# Editing an antibody against an Aneurinibacillus WYL domain protein

How can an antibody hold a surface where positively charged arginines lie among aromatic and aliphatic side chains? This is the problem posed by a largely β-stranded site on a WYL domain-containing protein from Aneurinibacillus. All structures and outcomes here come from computational prediction, and real binding may differ.

Target sequence: MMNLFTYLGRTVEIIYLNGNGELSQRKIRLLSVKDGRIRAYCFKRRATRYFSVKNVLAMRPVNEKQVS

Starting antibody Fv: VH: QVQLVQSGAEVKKPGSSVKVSCKASGYNLADYGIHWVRQAPGQGLEWIGWIDPEDVMTEYNEKFKGKATITADESTNTAYMELSSLRSEDTAVYYCARKSAYPYFDYWGQGTLVTVSS VL: DIQMTQSPSTLSASVGDRVTITCRSSQSIYNSDLENELEWYQQKPGKAPKLLIYKASTLASGVPARFSGSGSGTEFTLTISSLQPDDFATYYCFQTDDFEFTFGQGTKVEVK

Predicted starting complex, target first:
Amino acid sequence: MMNLFTYLGRTVEIIYLNGNGELSQRKIRLLSVKDGRIRAYCFKRRATRYFSVKNVLAMRPVNEKQVS
Amino acid sequence: QVQLVQSGAEVKKPGSSVKVSCKASGYNLADYGIHWVRQAPGQGLEWIGWIDPEDVMTEYNEKFKGKATITADESTNTAYMELSSLRSEDTAVYYCARKSAYPYFDYWGQGTLVTVSS
Amino acid sequence: DIQMTQSPSTLSASVGDRVTITCRSSQSIYNSDLENELEWYQQKPGKAPKLLIYKASTLASGVPARFSGSGSGTEFTLTISSLQPDDFATYYCFQTDDFEFTFGQGTKVEVK
Repeated sequence: MMNLFTYLGRTVEIIYLNGNGELSQRKIRLLSVKDGRIRAYCFKRRATRYFSVKNVLAMRPVNEKQVS
Repeated sequence: QVQLVQSGAEVKKPGSSVKVSCKASGYNLADYGIHWVRQAPGQGLEWIGWIDPEDVMTEYNEKFKGKATITADESTNTAYMELSSLRSEDTAVYYCARKSAYPYFDYWGQGTLVTVSS
Repeated sequence: DIQMTQSPSTLSASVGDRVTITCRSSQSIYNSDLENELEWYQQKPGKAPKLLIYKASTLASGVPARFSGSGSGTEFTLTISSLQPDDFATYYCFQTDDFEFTFGQGTKVEVK
């Protein structure tokens, strides 16, 4: 299981399963994680969003320092 | 024009439940979070919780966990809040409010008075 | 969760007075991406609250320039530079920097 605390403050891409069973790819910056819940800045919405850890099907860090 | 219209006032007995509706018009409910706030007579505002209708994700004030249930129906563009096991201290005006992409409440419902009495 | 404490609870003032209301959070609510997640709302009896200030210091559209917000981290201030008759109301701070959001207990500004 991925240790989400390692990615706090970092930008990641996730595959997320919503409550309606729909999949989506999201680019988010992790702000905090508590009790299986994620508070993150969502770049698509330009707003703070909340996610359930159990519904994150995949997560990949984005290496922003490598991009000019 | 964006508008949130809530269901009418309710008078309930202790131990019963109530479901307050909040119908959105002028925008798609799925695009913004809906929050619920209450205000007992002569008291301040209390945040109850919210729903992200797109992701069907809810957060609650700990005080209201097990008391309030917030849902949304995208097909009718309506959010709901159900209160269970009503007590006299649940007498309050209940508001729904939309949280904009800038994290503030830009539109509020007119409020729904729920009176709990014997 | 984050507790928000306003002072004073009630404030008596006259038209033309400078009014200052403070709000203190139990922990910092500053975020480097979102700034201070602190809002100020005005409420009159029988009406829903109205946004005045967001991000601690940004004036909402249509709000008179006599309103201003300041502060960062744990201490925040709402100021009305010259009180007008329309400004007698109750004011609330509101934080959104956590999983639970919290209002301050409110400050009633009433005629002296």

H: and L: mark the antibody's heavy and light chains, and target residues have no prefix. Numbering is sequential along each chain. Each variant is built on and compared with the reference, the best design so far.

## H:V56G

Problem: Describe the change in predicted affinity resulting from H:V56G.

Solution: Predicted affinity falls. In CDR-H2, H:V56 rests against G19 in a target loop, whereas the variant has no reliable pose. Glycine removes that packing surface and may loosen the antibody loop.

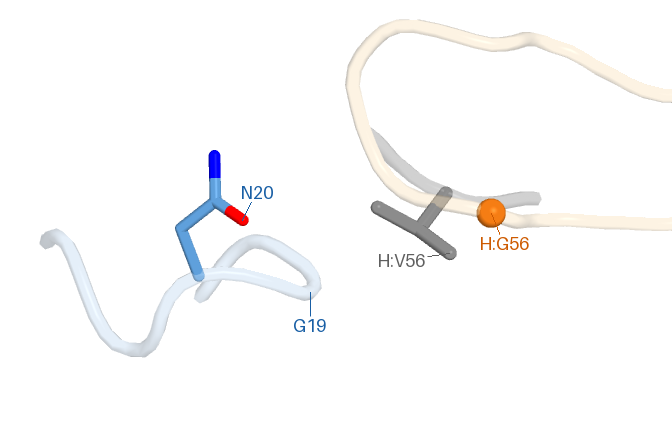
H:V56G near G19 and N20, with the old side chain gray, the new orange and target residues blue. Each close-up shows one of several predicted models, with close polar atoms joined by dashes; some don't hold up in repeat predictions, and the text doesn't count them.

## L:L34W

Problem: Would L:L34W strengthen the modelled grip on the target?

Solution: No, the predicted grip weakens. L:L34 in CDR-L1 lies against Y41. With tryptophan the antibody cannot be placed confidently, perhaps because the double ring is too bulky here.

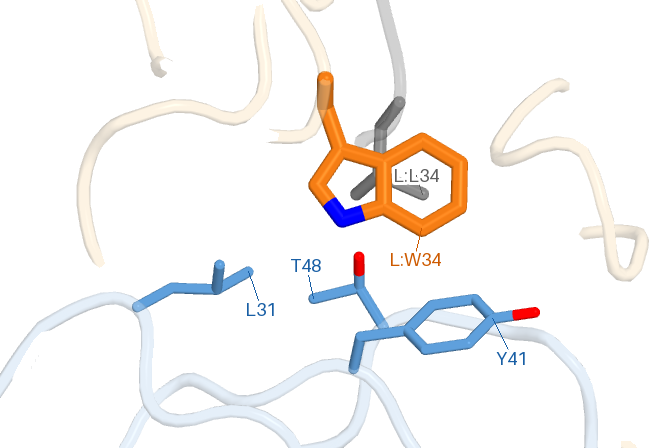
L:L34W with L31, Y41 and T48.

## H:D52Y

Problem: Should H:D52Y be considered a predicted gain-of-binding variant?

Solution: No, it is predicted to lose binding. H:D52 in CDR-H2 forms a salt bridge with R49. The variant's pose is uncertain, but a large, neutral tyrosine cannot supply that charge pairing.

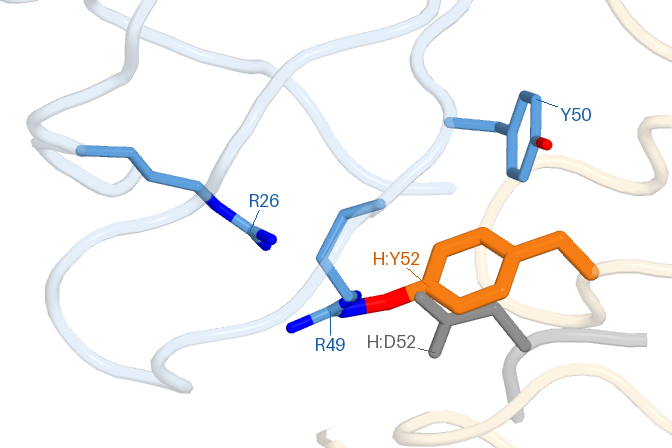
H:D52Y with R26, R49 and Y50.

## H:A101I + L:F99Y

Problem: Might H:A101I + L:F99Y make this a weaker binder in the model?

Solution: Yes, a weaker predicted binder. H:A101 in CDR-H3 only grazes R45, R46 and A47, while L:F99 in CDR-L3 nestles against S32, V33, K34, R37, I38, R39 and Y50. No dependable pose emerges. Either the branched isoleucine or the added hydroxyl could be responsible.

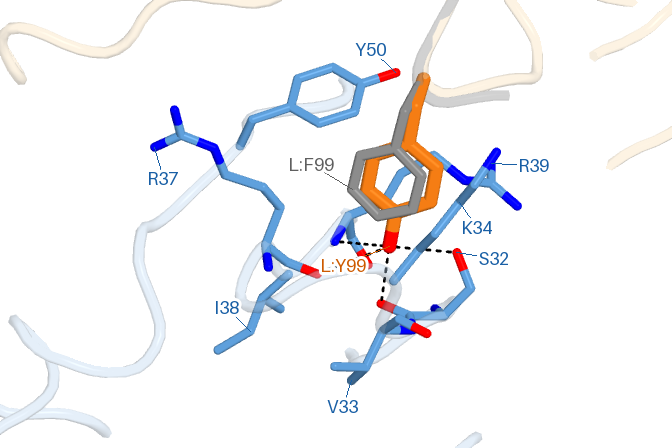
L:F99Y with S32, V33, K34, R37, I38, R39 and Y50.

## H:E54K

Problem: Relative to the reference, is H:E54K predicted to bind more tightly or more loosely?

Solution: More loosely, by prediction. H:E54 in CDR-H2 pairs with R45 and R49 and makes a backbone hydrogen bond to N18. The variant finds no convincing placement, probably because lysine turns attraction to the arginines into repulsion.

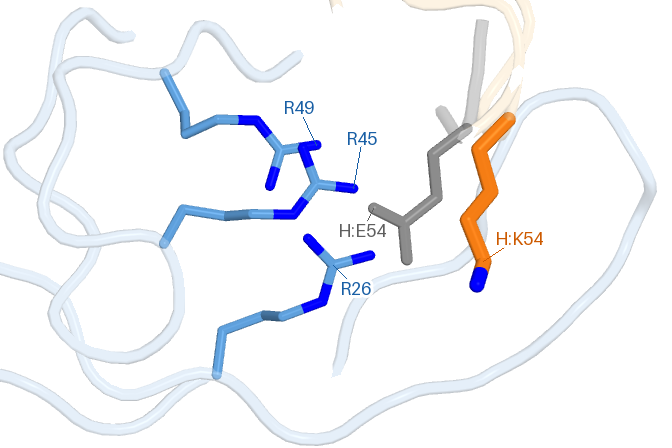
H:E54K laid onto the earlier design's pose, with R26, R45 and R49.

## L:F99L

Problem: After L:F99L, how well is the antibody expected to bind?

Solution: Probably less well than before. Leucine replaces the ring lying between the S32–K34 and R37–R39 stretches and Y50, and the pose becomes unreliable. Hydrophobicity alone seems insufficient, so the ring's size and flatness may matter.

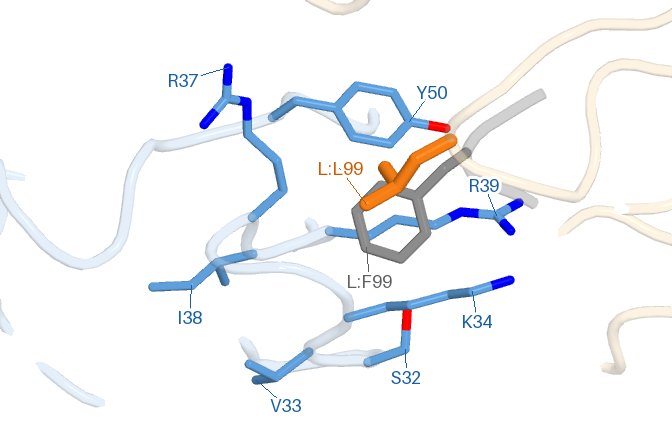
L:F99L with S32, V33, K34, R37, I38, R39 and Y50.

## H:G33S + L:D98S

Problem: Describe the change in predicted affinity resulting from H:G33S + L:D98S.

Solution: Predicted affinity rises, and this variant becomes the reference. Neither glycine nor serine at H:33 in CDR-H1 touches the target consistently. L:S98 in CDR-L3 keeps the aspartate's backbone hydrogen bond to Y50, so that bond needs no acid. These contacts do not explain the gain, and neither edit can be credited alone.

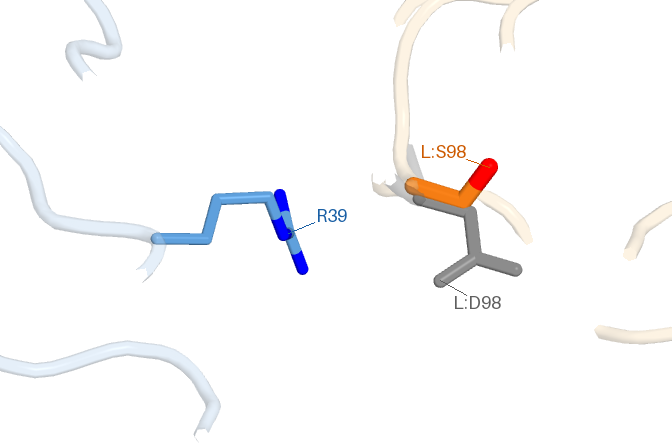
L:D98S with R39.

## H:E59P + H:A101L

Problem: Would H:E59P + H:A101L strengthen the modelled grip?

Solution: No, the predicted grip weakens. H:E59 in CDR-H2 packs and forms a salt bridge with R37, which proline hardly reaches. H:L101, like alanine, merely brushes R45, R46 and A47. L:F101 gains packing on Y50, but H:D55 loses its contacts with N18 and G19, and L:E37 its bridge to R39. Lost charge pairing is a plausible cause, though the edits are not separated.

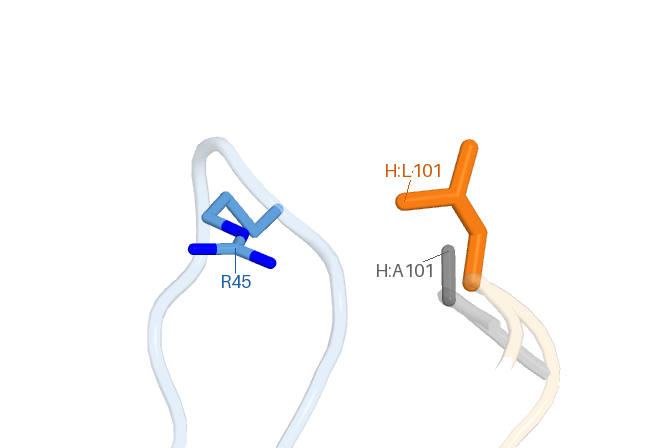
H:A101L with R45.

## H:W50Q

Problem: Should H:W50Q be considered a predicted gain-of-binding variant?

Solution: Yes, the predicted gain is large, and the edit joins the reference. Both tryptophan and glutamine at this CDR-H2 position lie against Y50. With glutamine, H:D52 adds a salt bridge to R45 and H:E59 packs against Y50. The slimmer, polar side chain may let its neighbours settle closer to the target.

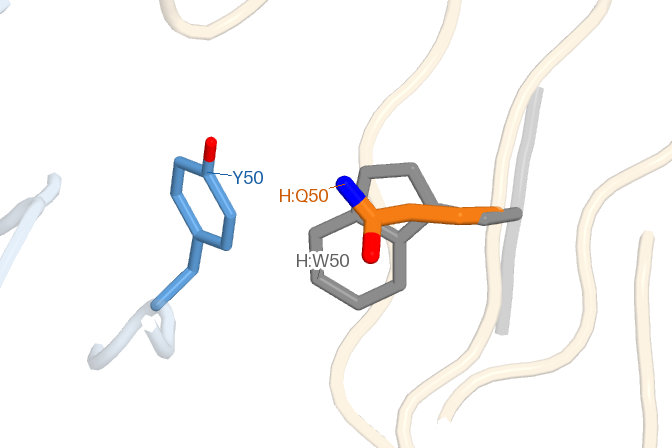
H:W50Q with Y50.

## H:Q50W + L:I29L

Problem: Might H:Q50W + L:I29L make this a weaker binder in the model?

Solution: Yes, a weaker predicted binder. The restored tryptophan still meets Y50, but H:E59 loses its packing there and L:F99 loses S32. An unfavorable approach of H:K65 to R37 also disappears. L:29 in CDR-L1 has no lasting target contact with either side chain. Since the edit at H:50 undoes an isolated gain, tryptophan is the likelier cause.

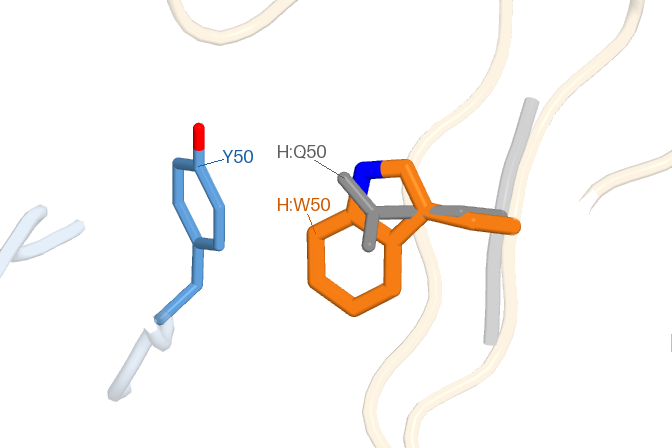
H:Q50W with Y50.

## L:N31D

Problem: Relative to the reference, is L:N31D predicted to bind more tightly or more loosely?

Solution: Neither; predicted affinity roughly matches the reference, which is kept. In CDR-L1, asparagine skims L31 and R39, and aspartate skims R29 and L31. The new charge forms no salt bridge and seems too peripheral to help.

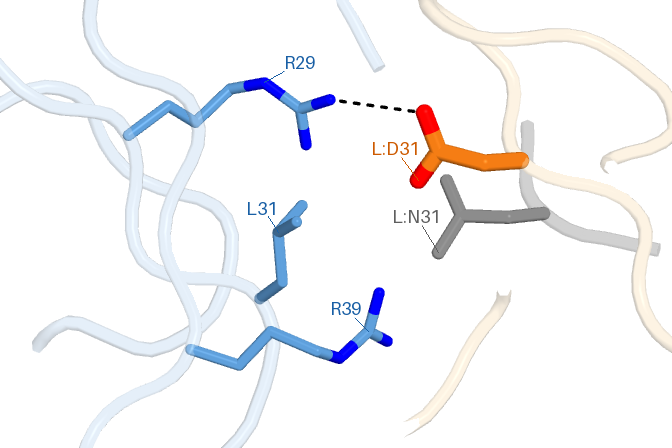
L:N31D with R29, L31 and R39.

## H:A30L

Problem: After H:A30L, how well is the antibody expected to bind?

Solution: Probably about as well as before, so alanine stays. This CDR-H1 position makes a backbone hydrogen bond to R45 with either residue, and the larger side chain finds no new packing.

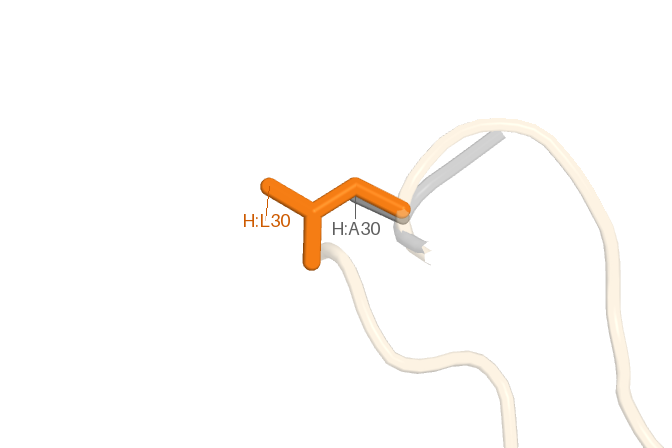
H:A30L, with no target residue close enough to be drawn.

## L:D97L

Problem: Describe the change in predicted affinity resulting from L:D97L.

Solution: Predicted affinity falls. L:D97 in CDR-L3 forms a salt bridge with R39, while leucine offers it only a backbone hydrogen bond. The negative charge appears to be what counts.

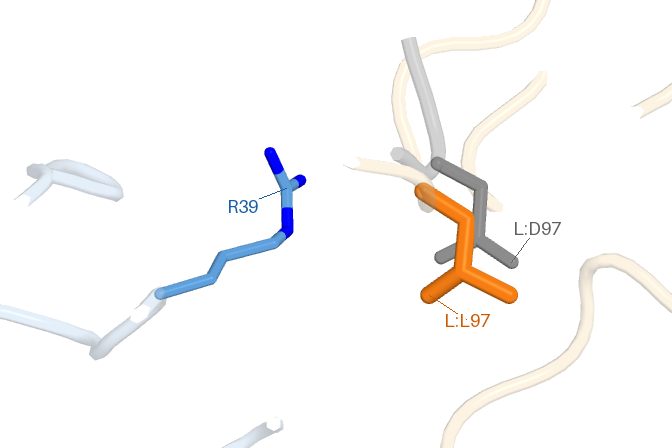
L:D97L with R39.

## H:Q50W + H:D106A

Problem: Would H:Q50W + H:D106A strengthen the modelled grip?

Solution: No, the predicted grip weakens greatly. Tryptophan keeps contact with Y50 and H:M57 gains packing on R37, but H:E59 again loses Y50. H:106 in CDR-H3 makes no stable target contact as aspartate or alanine. The drop exceeds that of H:Q50W + L:I29L, suggesting that H:D106A adds a cost.

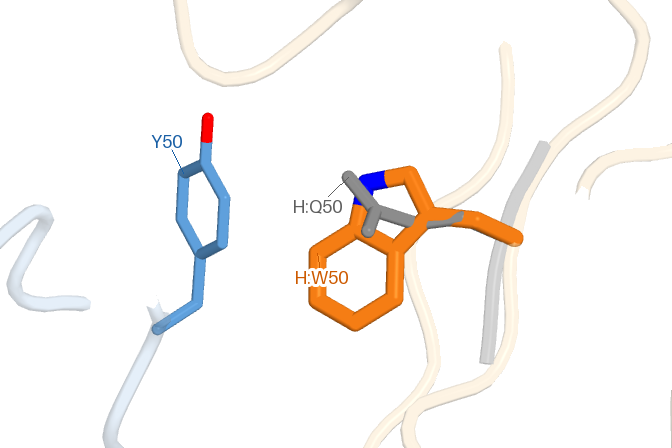
H:Q50W with Y50.

## H:D106A + L:N31D

Problem: Should H:D106A + L:N31D be considered a predicted gain-of-binding variant?

Solution: No, the predicted loss is large, even though L:D31 now bridges to R29 where asparagine only skimmed L31 and R39. H:106 stays out of steady contact. Because L:N31D alone is neutral, H:D106A is the likely cause. Target contacts do not explain this; the aspartate may support the shape of CDR-H3.

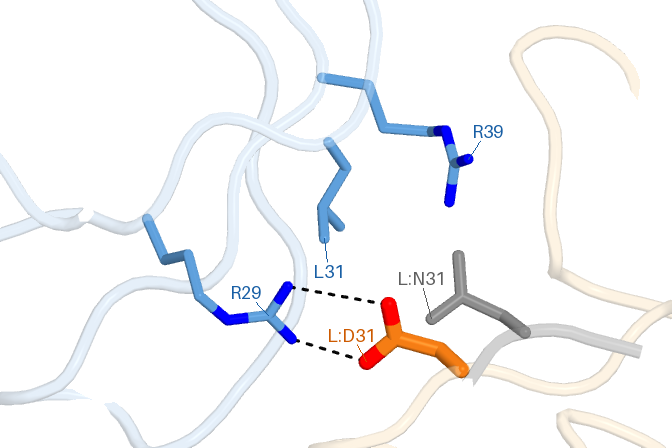
L:N31D with R29, L31 and R39.

## H:D55S + L:F99W

Problem: Might H:D55S + L:F99W make this a weaker binder in the model?

Solution: Yes, a much weaker predicted binder. H:D55 in CDR-H2 bridges to R26 and R49, packs against N18 and shares a backbone hydrogen bond with G19. Serine trades these for a hydrogen bond to the Y50 backbone. L:W99 keeps the phenylalanine's packing partners and adds a hydrogen bond to S32.

Elsewhere, H:D31 bridges to R45, H:E54 bridges to R26 and H:M57 meets R37, while H:D52 loses R45. Removing the well-connected aspartate is a plausible cause, but tryptophan may contribute too.

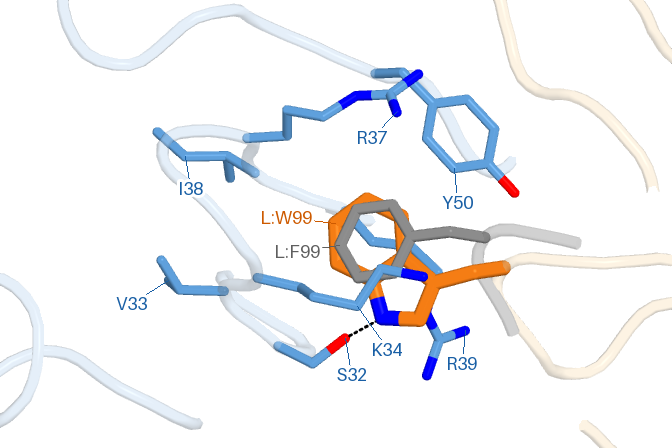
L:F99W with S32, V33, K34, R37, I38, R39 and Y50.

## What this target wants

The best design carries H:G33S + H:W50Q + L:D98S. It is predicted to bind far better than the starting antibody, with moderate confidence in the modelled interface.

Final sequence: VH: QVQLVQSGAEVKKPGSSVKVSCKASGYNLADYSIHWVRQAPGQGLEWIGQIDPEDVMTEYNEKFKGKATITADESTNTAYMELSSLRSEDTAVYYCARKSAYPYFDYWGQGTLVTVSS VL: DIQMTQSPSTLSASVGDRVTITCRSSQSIYNSDLENELEWYQQKPGKAPKLLIYKASTLASGVPARFSGSGSGTEFTLTISSLQPDDFATYYCFQTDSFEFTFGQGTKVEVK

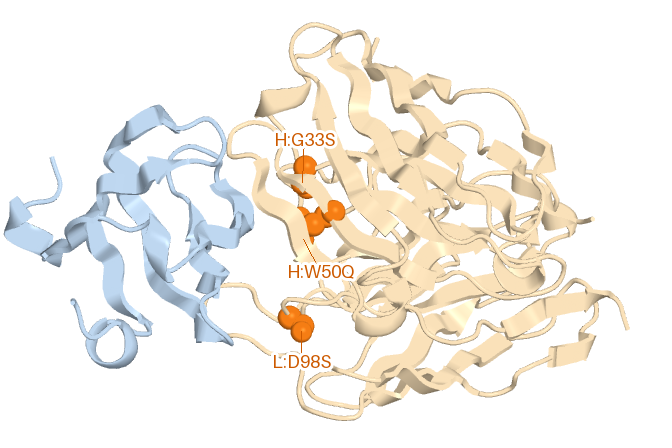
The whole final complex, with the target pale blue, the antibody pale orange and side chains that differ from the start as orange spheres.

The predictions favor acids placed directly against the target's arginines. H:D52 and H:E54 meet R45 and R49, H:D55 meets R26 and R49, H:E59 meets R37, and L:D97 meets R39. L:D33 and L:E37 add bridges to R29 and R39, though neither is varied. Acid is not needed everywhere: serine serves at L:98, and aspartate alone at L:31 adds nothing.

For packing, the predictions favor phenylalanine at L:99, leucine at L:34 against Y41 and valine at H:56 against G19. Beside Y50 they prefer glutamine to tryptophan at H:50, the clearest single gain.

They argue against removing or reversing the paired charges, adding bulk at H:50 or L:34, and shrinking H:56 or L:99. They also favor keeping H:D106, despite its lack of steady contact with the target.